Side-chain substitutions in a minibinder against a Gracilimonas response regulator

The starting design was a 66-residue minibinder that laid two helices against a response regulator from Gracilimonas, or possibly one domain of that protein.

Target: MMSSKPVILYIDDEHINLFLFGRLMDKYFEVLTASSGPEGLRKLDEHPEIKVVITDLRMPKMDGLEFVEKAKSKFNDRPYLILSGFEKSDEVKEAIDEGLVQEYIQKPYSSEVVANRILESIPS

Starting design: SLERRLERILERLQVRISAVLERIREARAEGDEEEEAKAAAERRRLIFILFFLVYIYDRVRAANSQ

Modelled complex:
């Protein structure tokens, strides 16, 4: 008997974070990764099966909020989450209030809790 | 369980590695070459530890799946 794993996309400019996220989450999801906002946009274009998008907040050139704004302008039928080691800024709070970002998850967080939050974000 | 304990350690280590990267960026912006070098060395050491722990974690996961 085989189970189907939802496909998710994680964006982070630190390759070590992409590596670790993939290893911690691969028992729950099929994990696609991108090392930049532009790469993330290409992955969304190429992979309509992506159910949830998770992005780091602080990235050079295109930060996580800029990424979500651009991504959602073209791909607004799936949730966008932020996973960050920093406190939630007023800008992030506003993005959540406006529905741009569905959830903000602060690191460190247990991988089981993060996985459950991602699963809960998938539209029924 | 050992698997979950390793996950907790890896999760915290990841945050620490990212924090050291921020130290590197700040030192570079300030032109503090001594602090930049010290932070870079710390980051390399932490990344080595992370890869070692992931190796152990992979072994533990494989054993638990049997």
């Amino acid at each position: 008997m085989m189970s189907s794993k939802p496909v998710i996309l994680y964006i982070d400019d630190e390759h070590i974070n992409l590596f670790l996220f993939g290893r911690l989450m691969d028992k729950y999801f099929e994990v696609l990764t991108a090392s930049s906002g532009p790469e993330g946009l290409r992955k969304l274009d190429e992979h309509p099966e992506i159910k949830v998008v998770i992005t780091d907040l602080r990235m050079p050139k295109m930060d996580g909020l800029e990424f979500v704004e651009k991504a959602k302008s073209k791909f607004n039928d799936r949730p966008y989450l932020i996973l960050s080691g920093f406190e939630k800024s007023d800008e992030v709070k506003e993005a959540i209030d406006e529905g741009l970002v569905q959830e903000y998850i602060q690191k460190p967080y247990s991988s089981e809790v993060v996985a459950n939050r991602i699963l809960e974000s998938i539209p029924s | 369980s050992l698997e979950r304990r390793l996950e907790r350690i890896l999760e915290r280590l990841q945050v620490r590695i990212s924090a050291v990267l921020e130290r590197i960026r700040e030192a570079r912006a300030e032109g503090d070459e001594e602090e930049e070098a010290k932070a870079a060395a710390e980051r390399r050491r932490l990344i080595f530890i992370l890869f070692f722990l992931v190796y152990i974690y992979d072994r533990v996961r494989a054993a638990n799946s049997q």

The binder's first helix ran past the target's Leu20, Leu24 and Lys107–Glu112 stretch. Its second helix covered target Ile16 and Phe19 with hydrophobic side chains and formed salt bridges with Arg23 and Asp26. All structures and binding effects here were computed, and none was tested experimentally. Each design was compared with the template, the best sequence up to that point. Substitutions always refer to the binder.

The first design was p.Glu3Pro + p.Arg12Trp. Glu3 had formed a salt bridge with target Lys27, while Arg12 grazed target Pro108. Computed binding went down. Neither new residue held a steady contact, so a charge pair had apparently been given up for nothing.

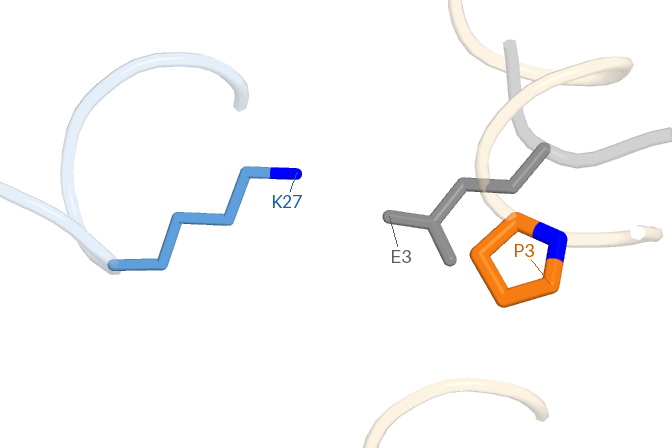
The site of p.Glu3Pro near target Lys27, with the old side chain gray, the new one orange and target residues blue. Each close-up shows one of several predicted models, with close polar atoms joined by dashes; the text counts only contacts that most of the models share.

In p.Arg25Gln + p.Arg61Glu, both original arginines had paired with target aspartates, Arg25 with Asp13 and Arg61 with Asp26. Arg61 also hydrogen-bonded to the target backbone at Arg23. Predicted affinity was far lower. These contacts all vanished, and the loss of positive charge opposite two acidic residues was the likely cause.

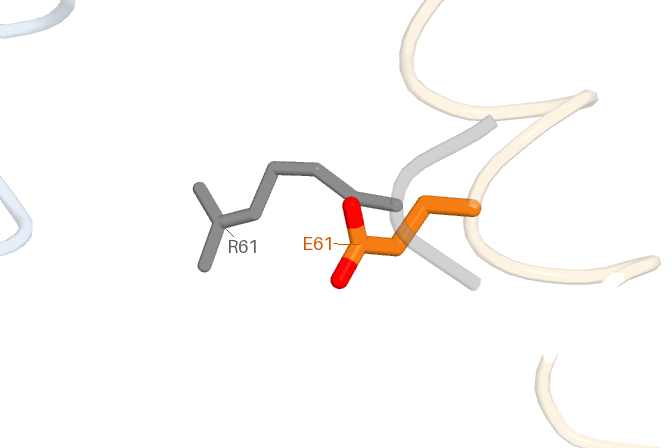
The site of p.Arg61Glu, with the old binder laid onto the new pose and no target residue near enough to draw.

Next came p.Glu22Phe + p.Arg61Pro. Besides Arg61, it replaced a glutamate that paired with target Arg58 and lay against Phe86. The pair was predicted to be strongly deleterious. Phe22 still met target Phe86, but Pro61 made no lasting contact and the binder shifted. Proline lacks a backbone hydrogen-bond donor and may also have disturbed the helix.

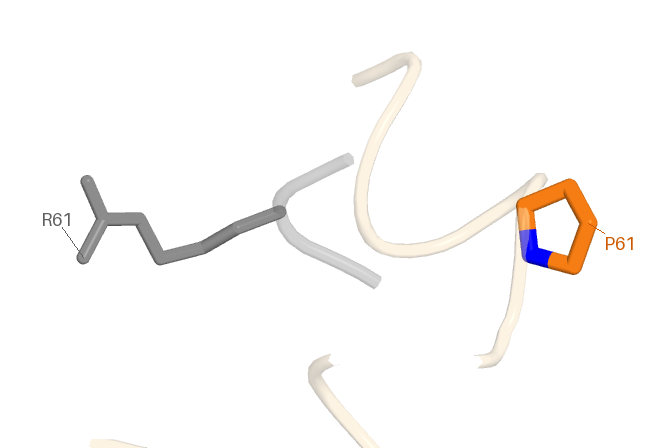
The site of p.Arg61Pro, with the old binder overlaid on the new pose and no target residue within drawing range.

The design p.Glu11Asp + p.Glu22Leu changed Glu22 along with Glu11, which rested on target Ser110 and hydrogen-bonded to Ser111. It was predicted to impair binding. Leu22 kept only the contact with target Phe86. Asp11 lay against target Pro108 and Tyr109 without those hydrogen bonds, perhaps because of its shorter reach.

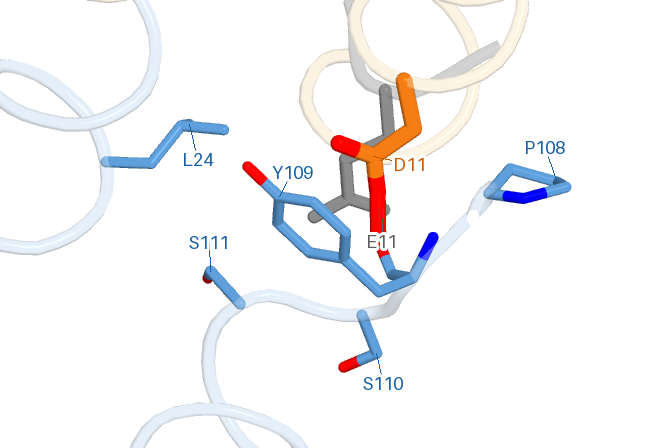
The substitution p.Glu11Asp beside target Leu24 and Pro108 to Ser111.

In p.Leu10Val + p.Val54Tyr, the original residues had touched target Leu20 and Phe19, respectively. Computed binding fell sharply, and the binder could not be placed reliably. Valine is shorter and less helix-friendly than leucine, and tyrosine may have crowded the interface, but either explanation was conjecture.

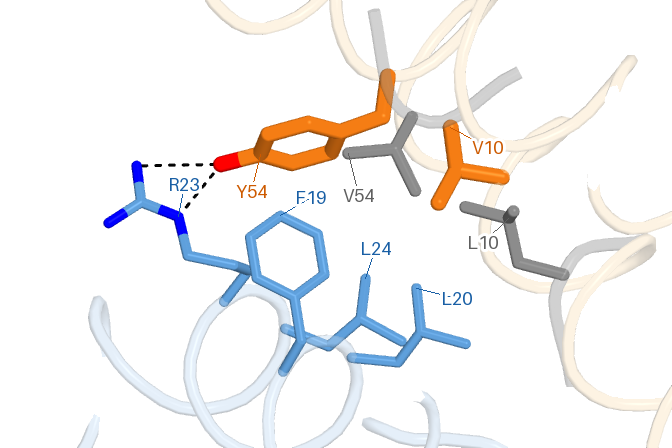
The substitutions p.Val54Tyr and p.Leu10Val with target Phe19, Leu20, Arg23 and Leu24.

The design p.Arg4Lys + p.Glu7Leu + p.Gln14Arg altered the first helix. Arg4 had paired with target Glu112, Glu7 had met target Leu24 and Lys27, and Gln14 had hydrogen-bonded to target Asn17 and touched Leu20. The set was predicted to be very harmful. No trustworthy arrangement of the complex emerged, leaving no contacts to explain the loss.

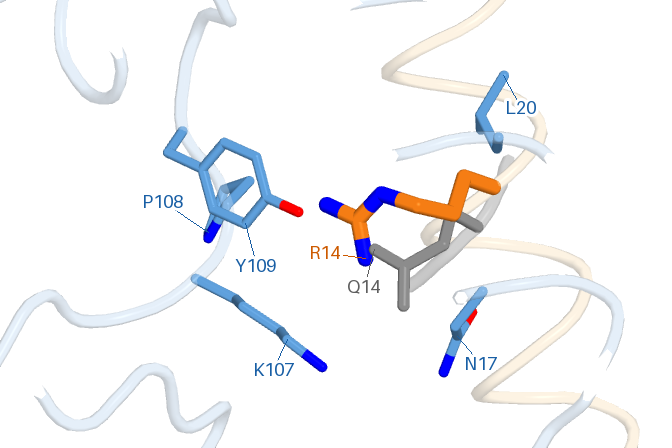
The substitution p.Gln14Arg among target Asn17, Leu20 and Lys107 to Tyr109.

With p.Leu10Val + p.Leu21Tyr + p.Val54Trp, the residues facing target Leu20 and Phe19 changed again, as did Leu21, which lay on target Glu14. Predicted affinity was much lower, with no dependable binding mode. A large ring at position 54 had twice accompanied Val10, so their effects could not be separated.

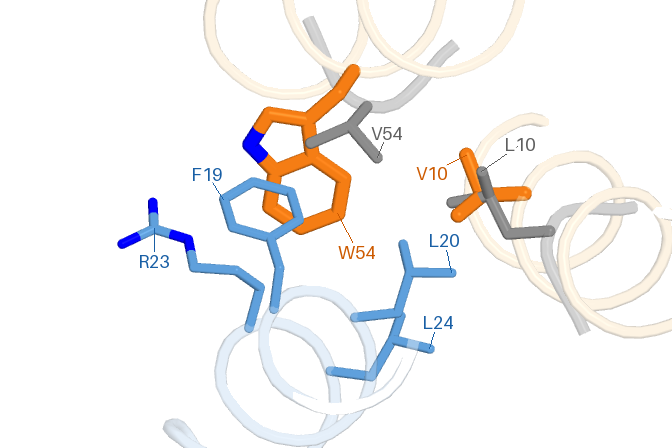
The substitutions p.Val54Trp and p.Leu10Val near target Phe19, Leu20, Arg23 and Leu24.

The design p.Glu11Asp + p.Glu22Gln + p.Arg61Leu replaced partners of target Ser111, Arg58 and Asp26, in that order. Computed binding went down. Asp11 managed a hydrogen bond to the backbone of target Ser111, but Gln22 and Leu61 had no stable partners. Removing two salt bridges without replacement plausibly contributed.

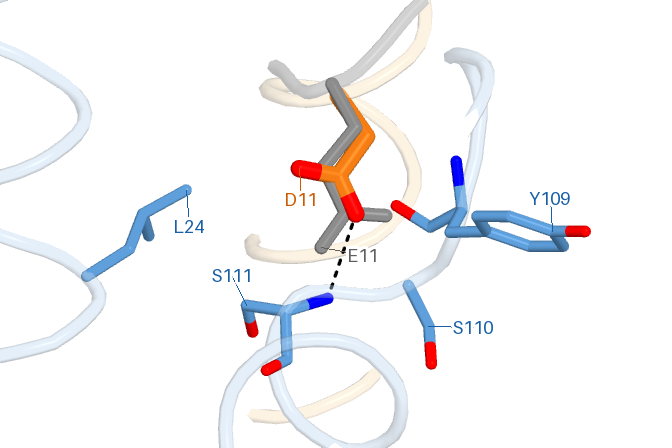
The substitution p.Glu11Asp with target Leu24, Tyr109, Ser110 and Ser111.

In p.Glu22Arg + p.Asp58His, both original acids had formed salt bridges, Glu22 with target Arg58 and Asp58 with target Arg23. The pair was predicted to be helpful and became the template. Arg22 only brushed target Phe86, whereas His58 lay against target Arg23 and hydrogen-bonded to its backbone. Binder Arg61 also gained contact with target Lys27. This closer fit may have supplied the gain, and neither salt bridge appeared essential.

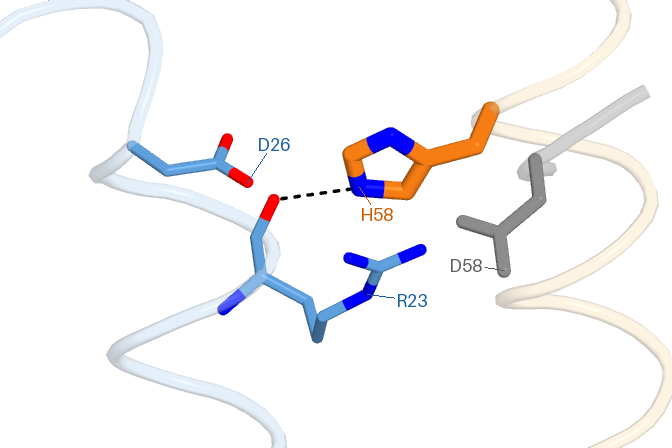
The substitution p.Asp58His beside target Arg23 and Asp26.

Then came p.Gln14Glu + p.Leu50Phe. Gln14 had hydrogen-bonded to target Asn17, and Leu50 had covered target Ile16 and Phe19. The design was predicted to impair binding severely. The new glutamate still touched target Asn17 and Leu20 but lost the hydrogen bond, while Phe50 met target Ile16 and Leu20. An unpaired charge beside a leucine may have been costly.

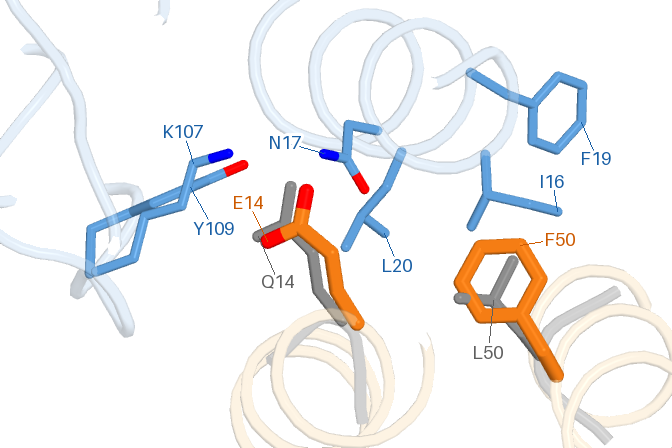
The substitutions p.Gln14Glu and p.Leu50Phe with target Ile16, Asn17, Phe19 and Leu20.

The design p.Phe51Ser + p.His58Asn replaced a ring resting on target Ile16 and Phe19 and another on target Arg23. Predicted affinity was lower. Ser51 scarcely reached target Phe19, and Asn58 scarcely reached Arg23. The smaller side chains probably left too much of this surface uncovered.

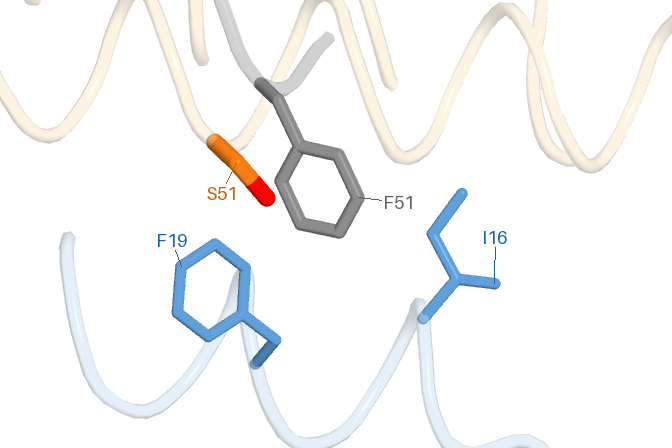
The substitution p.Phe51Ser opposite target Ile16 and Phe19.

In p.Glu11Asp + p.Arg61Ile, the original glutamate had contacted target Tyr109 to Ser111, and the arginine target Arg23, Asp26 and Lys27. Computed binding dropped steeply, and the binder's position became uncertain. Isoleucine could not have reproduced arginine's polar bonds, although Asp11 might have shared the blame.

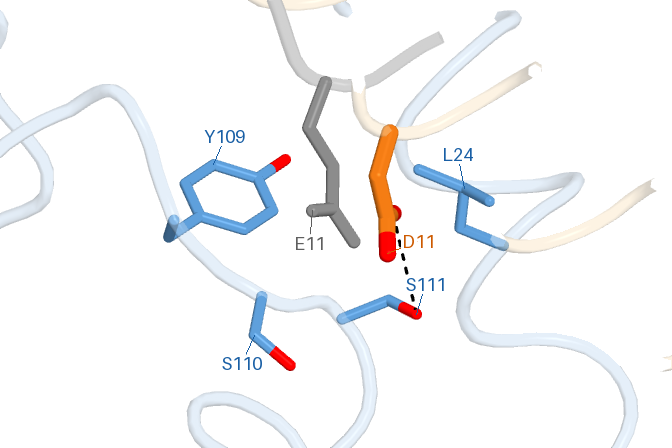
The substitution p.Glu11Asp near target Leu24 and Tyr109 to Ser111.

The design p.Leu10Met + p.Tyr57Val + p.His58Gln changed the residues touching target Leu20, Leu24 and Arg23, respectively. It was predicted to be highly deleterious. The model gave no credible placement, so the cause stayed unresolved, though every replacement of Leu10 so far had ended this way.

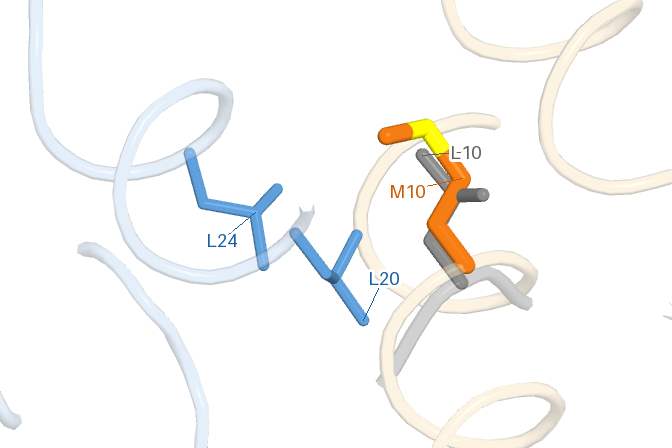
The substitution p.Leu10Met beside target Leu20 and Leu24.

With p.Glu11Arg + p.Tyr57Trp, the hydrogen-bond partner of target Ser111 changed together with the ring on target Leu24. Predicted affinity was far lower. Trp57 still touched that leucine, and Arg11 lay on target Pro108 and Tyr109. Binder Glu7 took over the bonds to target Ser111, but both salt bridges to target Lys27 disappeared. The bulkier residues may have pushed the first helix out of position.

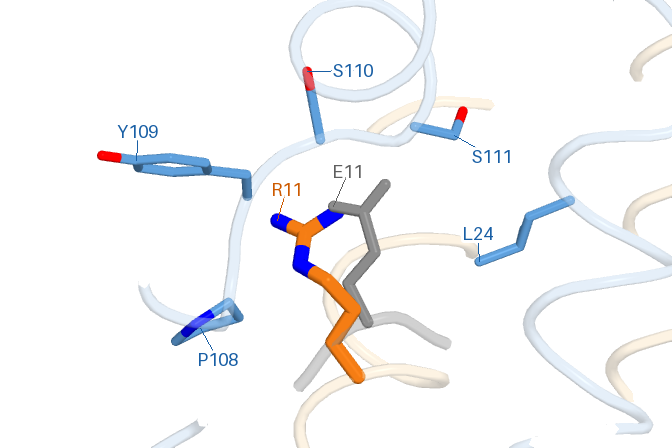
The substitution p.Glu11Arg with target Leu24 and Pro108 to Ser111.

In p.His58Tyr + p.Arg61Gln, both original residues had hydrogen-bonded to the backbone of target Arg23, and Arg61 had also paired with Asp26. The design was predicted to be very harmful. Tyr58 made a hydrogen bond to target Arg23, but Gln61 held nothing steadily. Polarity alone seemed unable to replace arginine's length and charge.

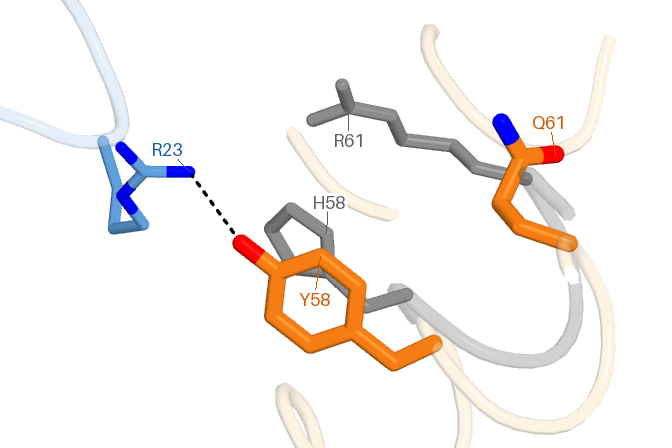
The substitutions p.Arg61Gln and p.His58Tyr near target Arg23, with the old binder laid onto the new pose.

The design p.Glu11Val + p.Leu50Phe again replaced the glutamate bonded to target Ser111 and the leucine over target Ile16 and Phe19. Computed binding went up, and this became the template. Val11 settled on target Pro108 and Tyr109, leaving Ser111 to binder Glu7. Phe50 spanned target Ile16, Phe19 and Leu20. Better hydrophobic coverage was the likely reason. Since Phe50 was tolerated here, the earlier loss with it probably owed more to p.Gln14Glu.

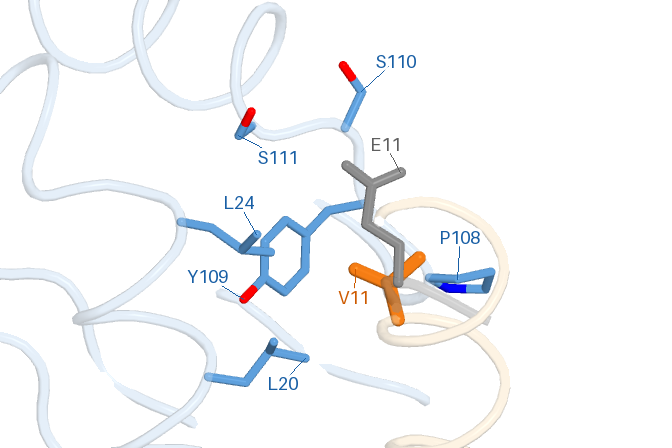
The substitution p.Glu11Val among target Leu20, Leu24 and Pro108 to Ser111.

In p.Val11Arg + p.Leu21Phe, the valine had rested on target Pro108 and Tyr109, and the leucine on target Glu14. The pair was predicted to impair binding greatly. Arg11 hydrogen-bonded to the backbone of target Tyr109, but Phe21 found no steady partner, and binder Arg12 and Val15 left the target loop. Arginine again appeared too large for position 11.

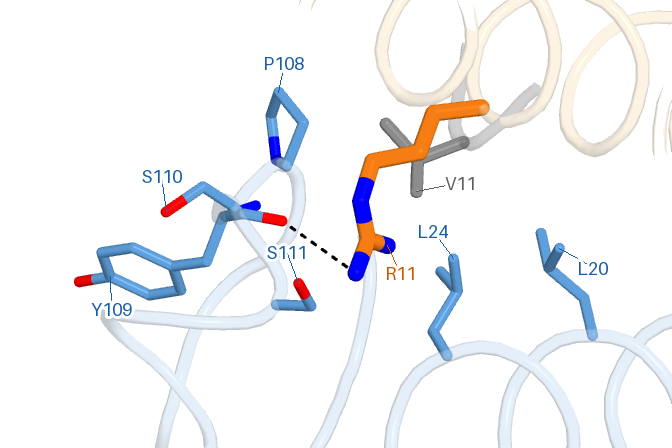
The substitution p.Val11Arg near target Leu20, Leu24 and Pro108 to Ser111.

The design p.Gln14Ser + p.Val54Met + p.His58Glu followed. In the template, Gln14 lay on target Asn17 and Leu20, Val54 lay on target Phe19, and His58 now only grazed target Arg23. The set was predicted to be beneficial and was carried forward. Met54 reached target Phe19, Leu20 and Arg23, and Glu58 restored a salt bridge with Arg23. Ser14 made only faint contact, but may have let the helix settle, since binder Ile17 now met target Glu14 and Ile16. No substitution could be credited alone.

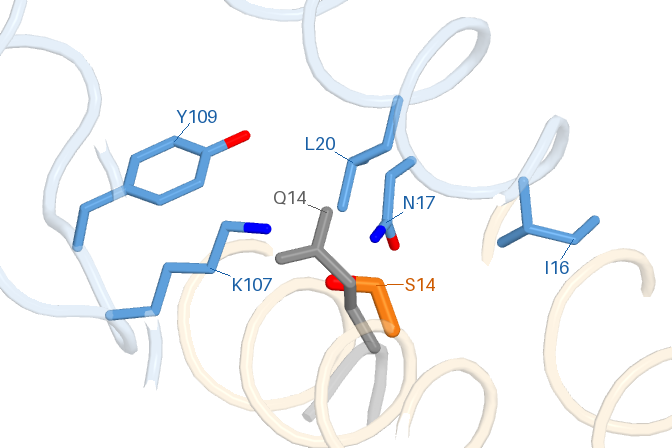
The substitution p.Gln14Ser with target Ile16, Asn17, Leu20, Lys107 and Tyr109.

That design was the best overall, with a confidently modelled interface and a predicted affinity far above the start. It carried p.Glu11Val + p.Gln14Ser + p.Glu22Arg + p.Leu50Phe + p.Val54Met + p.Asp58Glu.

Final design: SLERRLERILVRLSVRISAVLRRIREARAEGDEEEEAKAAAERRRLIFIFFFLMYIYERVRAANSQ

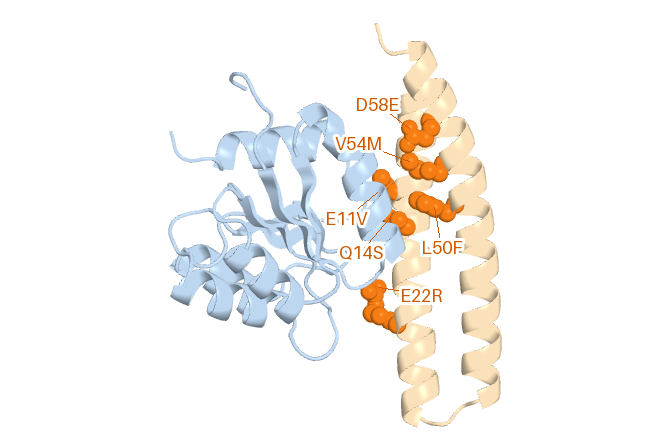
The final complex, with the target pale blue, the binder pale orange and side chains that differ from the start as orange spheres.

The predictions favored broad hydrophobic cover over target Ile16, Phe19, Leu20 and Leu24, supplied by binder Leu10, Phe50, Phe51, Tyr57 and a flexible Met54. They favored a compact nonpolar residue at binder position 11 against target Pro108 and Tyr109, with Glu7 bonding to target Ser111, and a small neutral residue at position 14. Around this core, binder Arg25, Glu58 and Arg61 paired with target Asp13, Arg23 and Asp26, and every design that replaced Arg61 had lower predicted affinity.

The predictions disfavored replacing Leu10, shrinking Phe51, placing aspartate or arginine at position 11 or a charge at 14, and putting large rings at 21 or 54. Because substitutions were always made in groups, these preferences remained inferences.